# Tuning an antibody Fv against a DUF4926 domain-containing protein

The target is a DUF4926 domain-containing protein: MTLELYQDVALICDLPEYNLRAGDIATLIDFVPHPRNGEEGCILEIFNAVGESLAVITVPRSKVEVLRSDEILSVRSLVKSS

The starting Fv, with its heavy and light chains each numbered sequentially: VH: QVQLQESGPGLVKPSETLSLTCTVSGFSVTDYLLHWVRQAPGKGLEWLGVINYEGKTEYNTPFTSRLTISVDTSKNQFSLKLSSVTAADTAVYYCARNEMTPEFHWGQGTLVTVSS VL: EIVLTQSPDFQSVTPKEKVTITCRASQSVYKILHWYQQKPDQSPKLLIKHATKLESGIPSRFSGSGSGTDFTLTINSLEAEDAATYYCQQQIWLLYTFGQGTKLEIK

The two are predicted to dock like this:
């Protein structure tokens, strides 16, 4: 399965400073080549459940995956544990 | 709380290797991107390089032949070695971390003077 | 390699005036450009993230604009405490860079 621009993708790792976890959804908005021929980056836009943009970040391509037909989405609160 | 602290000799002789250690607390060096940044007196910030949690490094172009960044996971530390120093390498050296976010968490900085 | 070029390098300004600092990237950094303030003997302090988003605790007289290659930091009604050096920084992918800095002084 191939990552395609402007589709939602899932994170496969946590991003604690953004309070993001594996399984969270982001929109893939571009690819950026590694400056020295290493792993490609994915530019992601993160939205909350009501469609507000929270961040634009770059993650390694290996840390995102396509959504599959055998998956179902659920809601997770963004409130940080205290 | 997150803390980073630079340590090492404040004086290094020309042609020798500048060696610094960043000791961290409140997080694991295996979970973040780890950076070194320097600032010569009266000059701007200069990013030196980064090491990721897989040990892969990227260095700023002028430093690719002289700079080594490494991690010691057992001590929760990461290090900088800059070889063949000259007076031009006199600067305040900062360690810092992030994880694909805009916010660097910075150490306090340590001045290293290169002088005979 | 992405080069960030700030303008001006130095500016002497009068309190309460509007100050504009620009940052130009040699190639697109999207909105992954940040602004830092640094006062003497201090580590840099994040002001603006993602080109336009004010960091918590930063006065509202600071604002940022732009995307792609051209970015602006604006200080509306300068205060004496805003005398500092300002840096743009990009972190699009692994080769992080700072602009050369813009020093603001009070007349």
């Amino acid at each position: 399965m191939t990552l395609e621009l402007y589709q939602d993708v899932a994170l496969i790792c946590d991003l604690p400073e953004y309070n993001l976890r594996a399984g969270d959804i982001a929109t893939l908005i571009d690819f950026v080549p590694h400056p020295r021929n290493g792993e490609e980056g994915c530019i992601l836009e993160i939205f909350n459940a009501v469609g507000e943009s929270l961040a634009v970040i770059t993650v390694p391509r290996s840390k995102v995956e396509v959504l599959r037909s055998d998956e179902i989405l659920s809601v997770r609160s963004l409130v940080k544990s205290s | 709380q997150v803390q980073l602290q630079e340590s090492g000799p404040g004086l290094v002789k020309p042609s020798e290797t500048l060696s610094l250690t960043c000791t961290v607390s409140g997080f694991s060096v295996t979970d973040y991107l780890l950076h070194w940044v320097r600032q010569a007196p009266g000059k701007g910030l200069e990013w030196l390089g980064v090491i990721n949690y897989e040990g892969k490094t990227e260095y700023n172009t002028p430093f690719t032949s002289r700079l080594t960044i490494s991690v010691d996971t057992s001590k929760n530390q990461f290090s900088l070695k800059l070889s063949s120093v000259t007076a031009a390498d006199t600067a305040v050296y900062y360690c810092a971390r992030n994880e694909m976010t805009p916010e660097f968490h910075w150490g306090q900085g340590t001045l290293v003077t290169v002088s005979s | 390699e992405i080069v960030l070029t700030q303008s001006p390098d130095f500016q002497s300004v009068t309190p309460k005036e509007k100050v504009t600092i620009t940052c130009r990237a040699s190639q697109s950094v999207y909105k992954i450009l940040h602004w830092y303030q640094q006062k003497p003997d201090q580590s840099p302090k994040l002001l603006i993230k993602h080109a336009t988003k004010l960091e918590s605790g930063i006065p509202s007289r600071f604002s940022g604009s732009g995307s792609g290659t051209d970015f602006t930091l604006t200080i509306n009604s300068l205060e004496a405490e805003d005398a500092a050096t300002y840096y743009c920084q990009q972190q699009i992918w692994l080769l992080y860079t700072f602009g050369q800095g813009t020093k603001l002084e009070i007349k």

Every structure and binding effect described here is a computational prediction, not a measurement.

## Light Lys53Leu

The first candidate changes light Lys53 in CDR-L2, which hydrogen bonds to the backbone of target Ser53. The Lys53Leu variant, set against the starting Fv, is predicted to be an equivalent binder, so the start remains the working design.

Leucine only grazes target Ser53, while light Ile32 picks up contact with target Ile57. The hydrogen bond may be worth little, or the new packing may offset its loss.

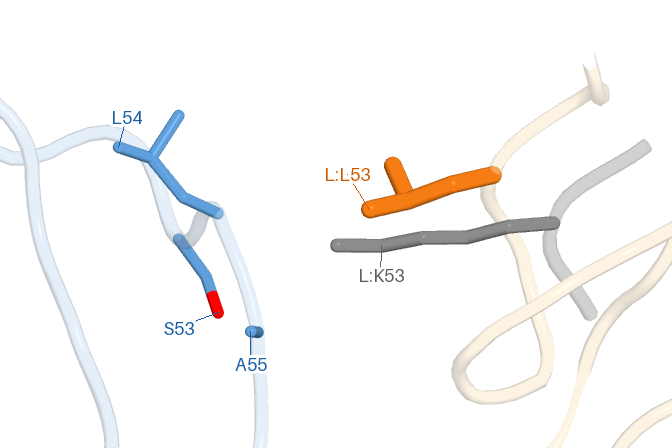
Light Lys53Leu beside target Ser53, Leu54 and Ala55, with the old side chain gray, the new one orange and target residues blue. In every panel, a dashed line is a polar contact in that particular model; some don't hold up in repeat predictions, and the text doesn't count them.

## Light Trp93His

Light Trp93 in CDR-L3 lies against target Val32, His34, Glu40, Gly41, Thr58, Val59 and Pro60, and hydrogen bonds to the backbone of target Glu39. Against the target, Trp93His makes for a far worse predicted binder and is dropped.

The variant has no reliable pose from which to read contacts. Histidine is smaller and more polar, so it probably covers this patch poorly.

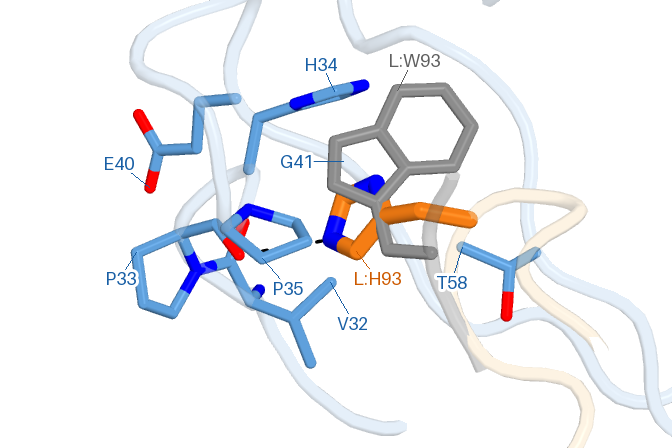
Light Trp93His among target Val32, His34, Glu40, Gly41 and Thr58.

## Light Trp93Gln

Glutamine replaces the same tryptophan, which spans the target from Val32 to Pro60. Grafting Trp93Gln onto the working design greatly loosens its predicted grip, and tryptophan stays.

Again the binding pose is uncertain. Glutamine can donate a hydrogen bond as tryptophan does, which suggests that a donor is not enough without a nonpolar surface to bury.

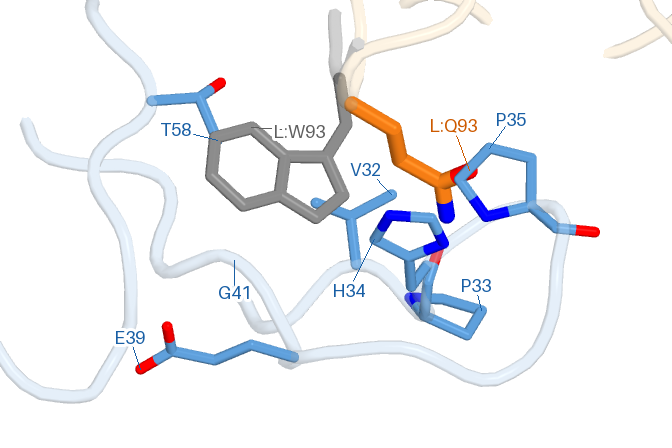
Light Trp93Gln laid onto the earlier design's pose, near target Val32, His34, Glu39 and Thr58.

## Light Trp93Ile

This candidate swaps the ring resting on target Val32, Val59 and Pro60 for a branched aliphatic side chain. Relative to the working design, Trp93Ile is predicted to be strongly detrimental to binding, and it is not kept.

No dependable pose emerges, so any explanation is tentative. Hydrophobicity alone seems insufficient in this design, and isoleucine's branch next to the backbone may fit badly.

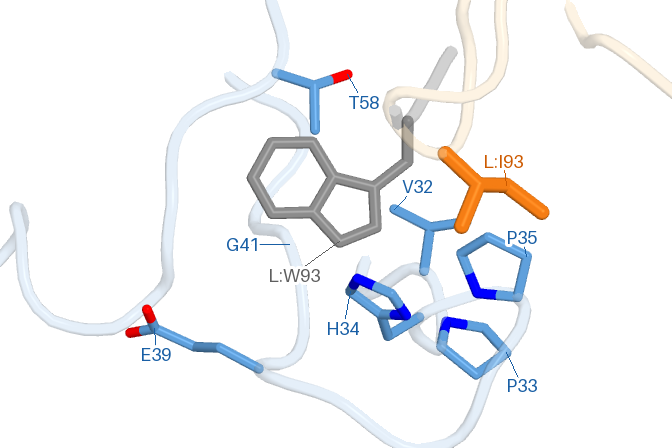
Light Trp93Ile overlaid on the earlier design's pose, with target Val32, His34, Pro35 and Thr58.

## Light Trp93Asp

Aspartate puts a negative charge where light Trp93 meets target Glu39 and Glu40. With Trp93Asp installed, the Fv is expected to prove a far inferior binder, leaving the working design unchanged.

This variant cannot be placed on the target with confidence either. A short carboxylate is plausibly costly to bury, especially near acidic residues.

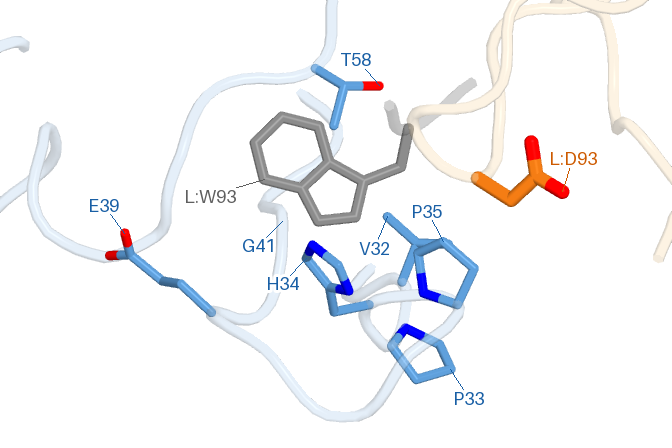
Light Trp93Asp placed on the earlier design's pose, near target His34, Glu39, Gly41 and Thr58.

## Heavy Glu103Gly

Heavy Glu103 in CDR-H3 makes no lasting contact with the target. Set against the working design, the Glu103Gly variant is modelled as an equivalent binder and is not carried forward.

Glycine has no steady contact either, although heavy Met100 gains packing against target Leu54. The side chain at this position appears to matter little.

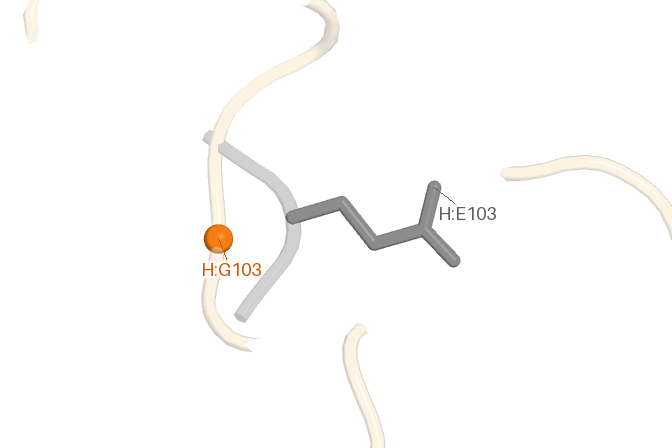
Heavy Glu103Gly, with the old binder laid onto the new pose and no target residue close enough to draw.

## Heavy Tyr53Ser

Heavy Tyr53 in CDR-H2 only brushes target Lys63. Tyr53Ser makes for a better predicted binder and becomes the working design.

Serine nestles against target Pro16 and Glu17 in a helix, and hydrogen bonds to Glu17. Elsewhere, heavy Asp31 gains a backbone hydrogen bond to target Lys80, light Glu1 a salt bridge with target Arg36, and light His50 packing with target Val56. A small polar side chain probably lets the loop approach the helix closely.

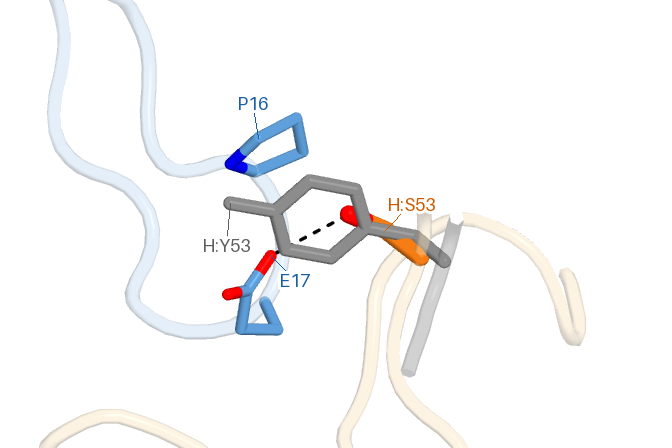
Heavy Tyr53Ser beside target Pro16 and Glu17, with the old binder laid onto the new pose.

## Heavy Ser53Lys

Lysine now replaces that serine, which touches target Pro16 and bonds to Glu17. Grafting Ser53Lys onto the working design loosens its computed grip, so serine stays.

Lysine contacts target Pro16 and hydrogen bonds to its backbone, but also sits near the like charge of target Lys80. Heavy Glu99 gains contact with target Asn19, while heavy Leu33 loses target Tyr18. Repulsion and the missing Glu17 bond likely outweigh the gains.

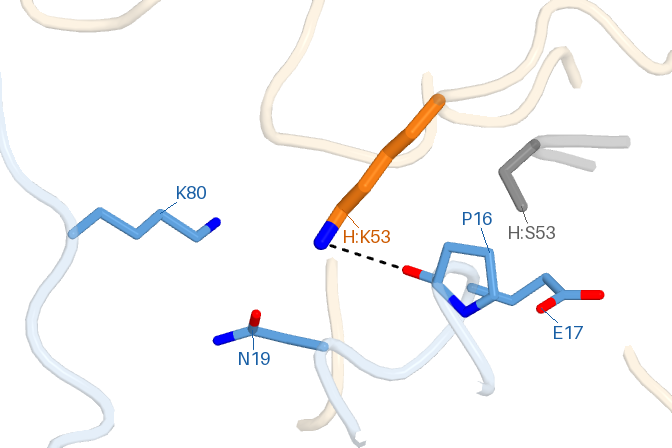
Heavy Ser53Lys with target Pro16, Glu17, Asn19 and Lys80.

## Heavy Glu99Gly

Heavy Glu99 in CDR-H3 forms a salt bridge with target Lys80. Relative to the working design, Glu99Gly is predicted to be highly beneficial for binding, and it is carried forward alongside heavy Tyr53Ser.

Glycine just skims target Glu17 and Tyr18. Light Ile92, Trp93 and Leu94 gain packing with target Ile43, Val59 and His34, respectively. Meanwhile, heavy Tyr32 loses its hydrogen bond to target Lys80, and heavy Ser53 and Met100 lose packing with target Glu17 and Ile46. Removing the side chain may let the Fv settle so that CDR-L3 fits better, a gain apparently worth more than the salt bridge.

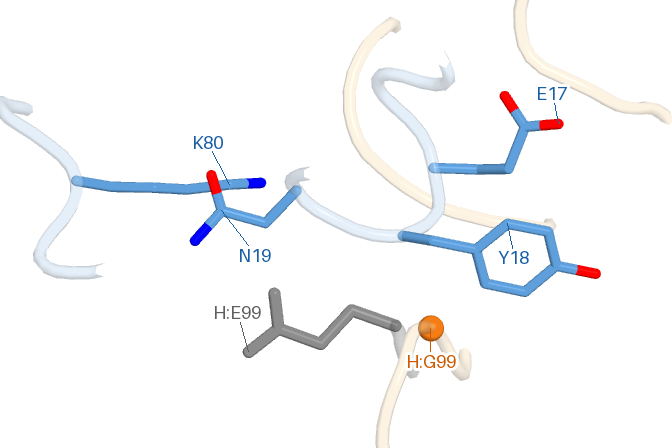
Heavy Glu99Gly with target Glu17, Tyr18, Asn19 and Lys80.

## Light Tyr30Gly

Light Tyr30 in CDR-L1 rests on target Ile29 and Asp30 in a strand, and hydrogen bonds to Asp30. With Tyr30Gly installed, the Fv is expected to be a far inferior binder, and the mutation is discarded.

Glycine makes only glancing contact with target Asp30, Val32 and Ile43. Light Glu1 and Ile2 pick up target Pro35, and light Gln27 bonds to the backbone of target Pro33. However, light Ile92 loses target Ile43 and Thr58, and the salt bridge from heavy Glu54 to target Lys63 breaks. Losing the ring probably leaves the strand uncovered and shifts the pose.

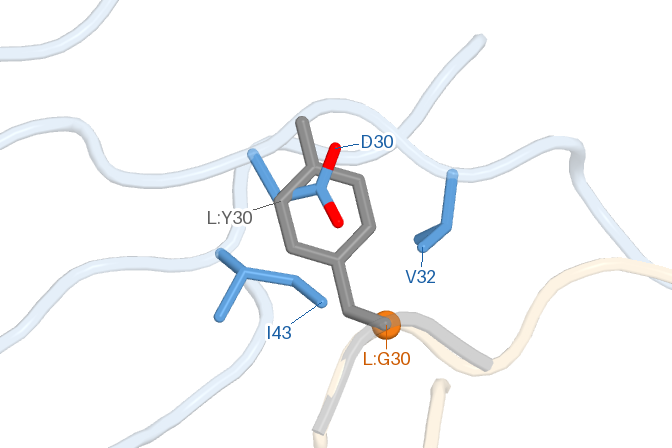
Light Tyr30Gly near target Asp30, Val32 and Ile43, with the old binder laid onto the new pose.

## Heavy Asn52Glu

Heavy Asn52 in CDR-H2 lies just within reach of target Glu17. The Asn52Glu variant, set against the working design, is a weaker predicted binder and is set aside.

The new carboxylate sits close to that of target Glu17, making repulsion the likely cause. Light Trp93 also trades target Val59 for Pro33, His34 and Pro35.

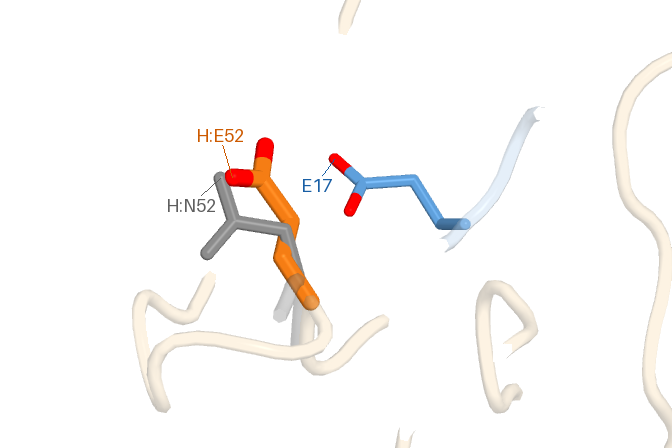
Heavy Asn52Glu beside target Glu17.

## Heavy Leu33Lys

Heavy Leu33 in CDR-H1 leans against target Glu17 and Tyr18. Leu33Lys makes for a worse binder in the prediction, so leucine is retained.

Lysine keeps both contacts and adds a hydrogen bond to target Tyr18, while heavy Ser53 gains packing and a backbone hydrogen bond with target Glu17. These contacts do not explain the result. One possibility is the cost of stripping water from a partly buried charge.

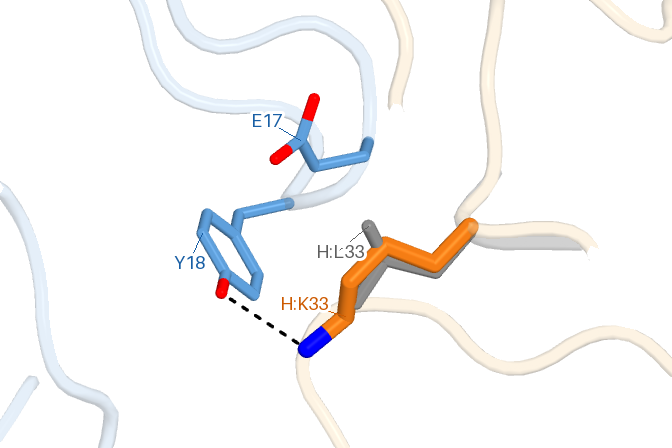
Heavy Leu33Lys with target Glu17 and Tyr18.

## Heavy Ser53Leu

In the working design, heavy Ser53 touches target Pro16 and hydrogen bonds to Glu17. Grafting on Ser53Leu sharply loosens the modelled grip, and serine keeps its place.

Leucine still meets target Pro16, but its side chain cannot bond to Glu17. Heavy Glu54 loses its salt bridge with target Lys63, though light Trp93 gains target His34 and Pro35. Together with tyrosine and lysine, leucine suggests that this site suits a small hydrogen bond donor.

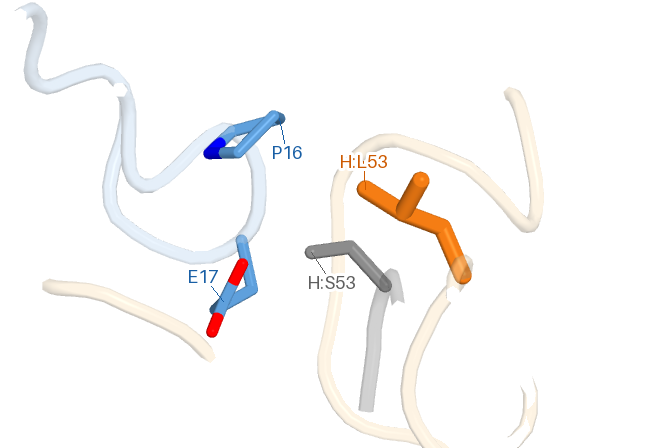
Heavy Ser53Leu beside target Pro16 and Glu17.

## Heavy Thr101Leu

Heavy Thr101 in CDR-H3 makes only faint contact with target Leu54 in the working design. Thr101Leu is predicted to be detrimental to binding and is not adopted.

Leucine's contact is just as faint. Heavy Met100 moves from target Leu54 to Ile46, light Ile92 loses target Ile43 and Thr58, and light Trp93 gains target His34 and Pro35. The extra bulk seems to disturb other contacts while adding little itself.

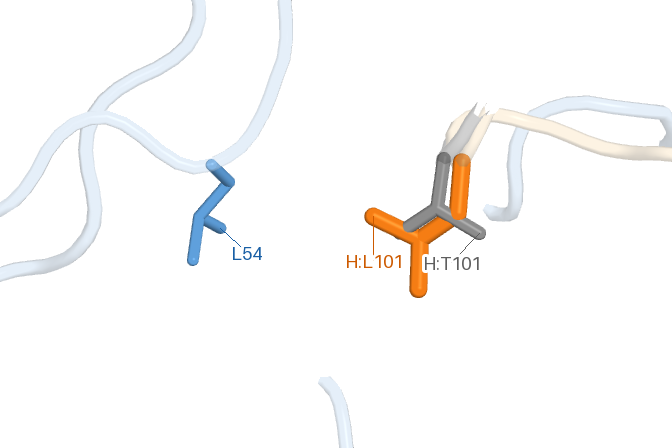
Heavy Thr101Leu beside target Leu54.

## Light Trp93Leu

Light Trp93 now sits against target Val32, Gly41, Thr58, Val59 and Pro60. With Trp93Leu installed, the Fv is expected to prove a superior binder, and this candidate becomes the working design.

Leucine fits among target His34, Pro35, Gly41, Thr58, Val59 and Pro60, with a backbone hydrogen bond to Thr58. Light Glu1 and Ile2 engage target Pro35, and light Gln27 bonds to the backbone of target Pro33. In exchange, light Tyr30 lets go of target Asp30, and heavy Glu54 of target Lys63.

Leucine branches farther from the backbone than isoleucine, which may suit this patch. However, the other replacements here lacked heavy Tyr53Ser/Glu99Gly, so the effect of shape cannot be separated from that of background.

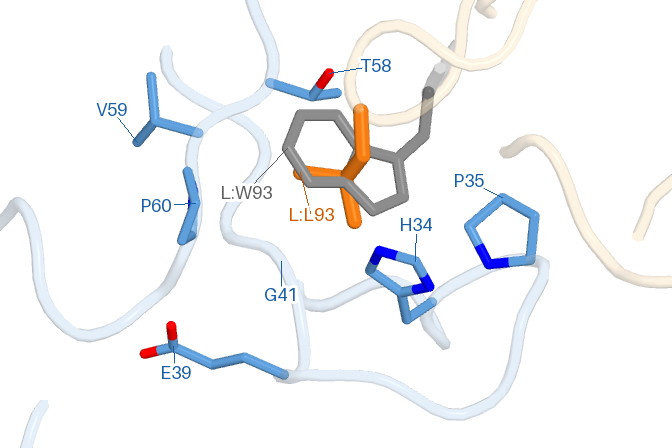
Light Trp93Leu among target His34, Pro35, Gly41, Thr58, Val59 and Pro60.

## Light Ser28Trp

Light Ser28 in CDR-L1 grazes target Val32. Set against the working design, the Ser28Trp variant is computed to be an equivalent binder, so serine remains.

Tryptophan spreads over target Asp30, Val32 and Ile43, and light Gln27 gains packing with target Pro33. The contacts do not explain why this extra coverage brings no clear benefit.

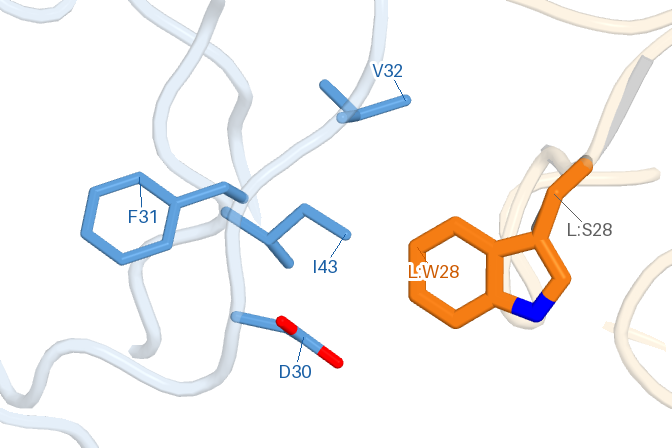
Light Ser28Trp with target Asp30, Phe31, Val32 and Ile43.

## Heavy Tyr53Ser/Glu99Gly with light Trp93Leu

The best design combines these three mutations and is predicted to bind far better than the start, with a confidently modelled interface.

Its sequence: VH: QVQLQESGPGLVKPSETLSLTCTVSGFSVTDYLLHWVRQAPGKGLEWLGVINSEGKTEYNTPFTSRLTISVDTSKNQFSLKLSSVTAADTAVYYCARNGMTPEFHWGQGTLVTVSS VL: EIVLTQSPDFQSVTPKEKVTITCRASQSVYKILHWYQQKPDQSPKLLIKHATKLESGIPSRFSGSGSGTDFTLTINSLEAEDAATYYCQQQILLLYTFGQGTKLEIK

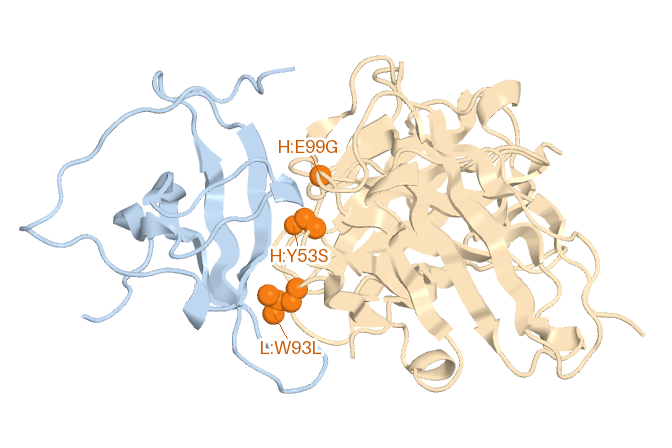
The whole final complex, with the target pale blue, the binder pale orange and the side chains that differ from the start as orange spheres.

## What this target wants

Around the target's Pro16 to Tyr18 helix, the predictions favor uncharged residues: a small donor such as serine at heavy 53, leucine at heavy 33 and glycine at heavy 99. Heavy Met100 adds nonpolar packing across target Tyr18, Leu20, Leu54 and Ala55.

On the target's strands, they favor well-fitted hydrophobic side chains. Light Tyr30 covers target Ile29 and Ile43, light Ile32 and His50 meet target Val56, and light Leu93 fills the patch between target Pro35 and Pro60. Salt bridges from heavy Glu58 to target Arg36 and from heavy Asp31 to target Lys80 also feature in the final model, though no candidate tests them.

The predictions argue against an acid at heavy 52, lysine at heavy 33, bulky residues at heavy 53, leucine at heavy 101 and glycine at light 30. At light 93, they disfavor histidine, glutamine, aspartate and isoleucine, at least in the starting background. Overall, they favor a snug fit over simply adding contacts or charge pairs.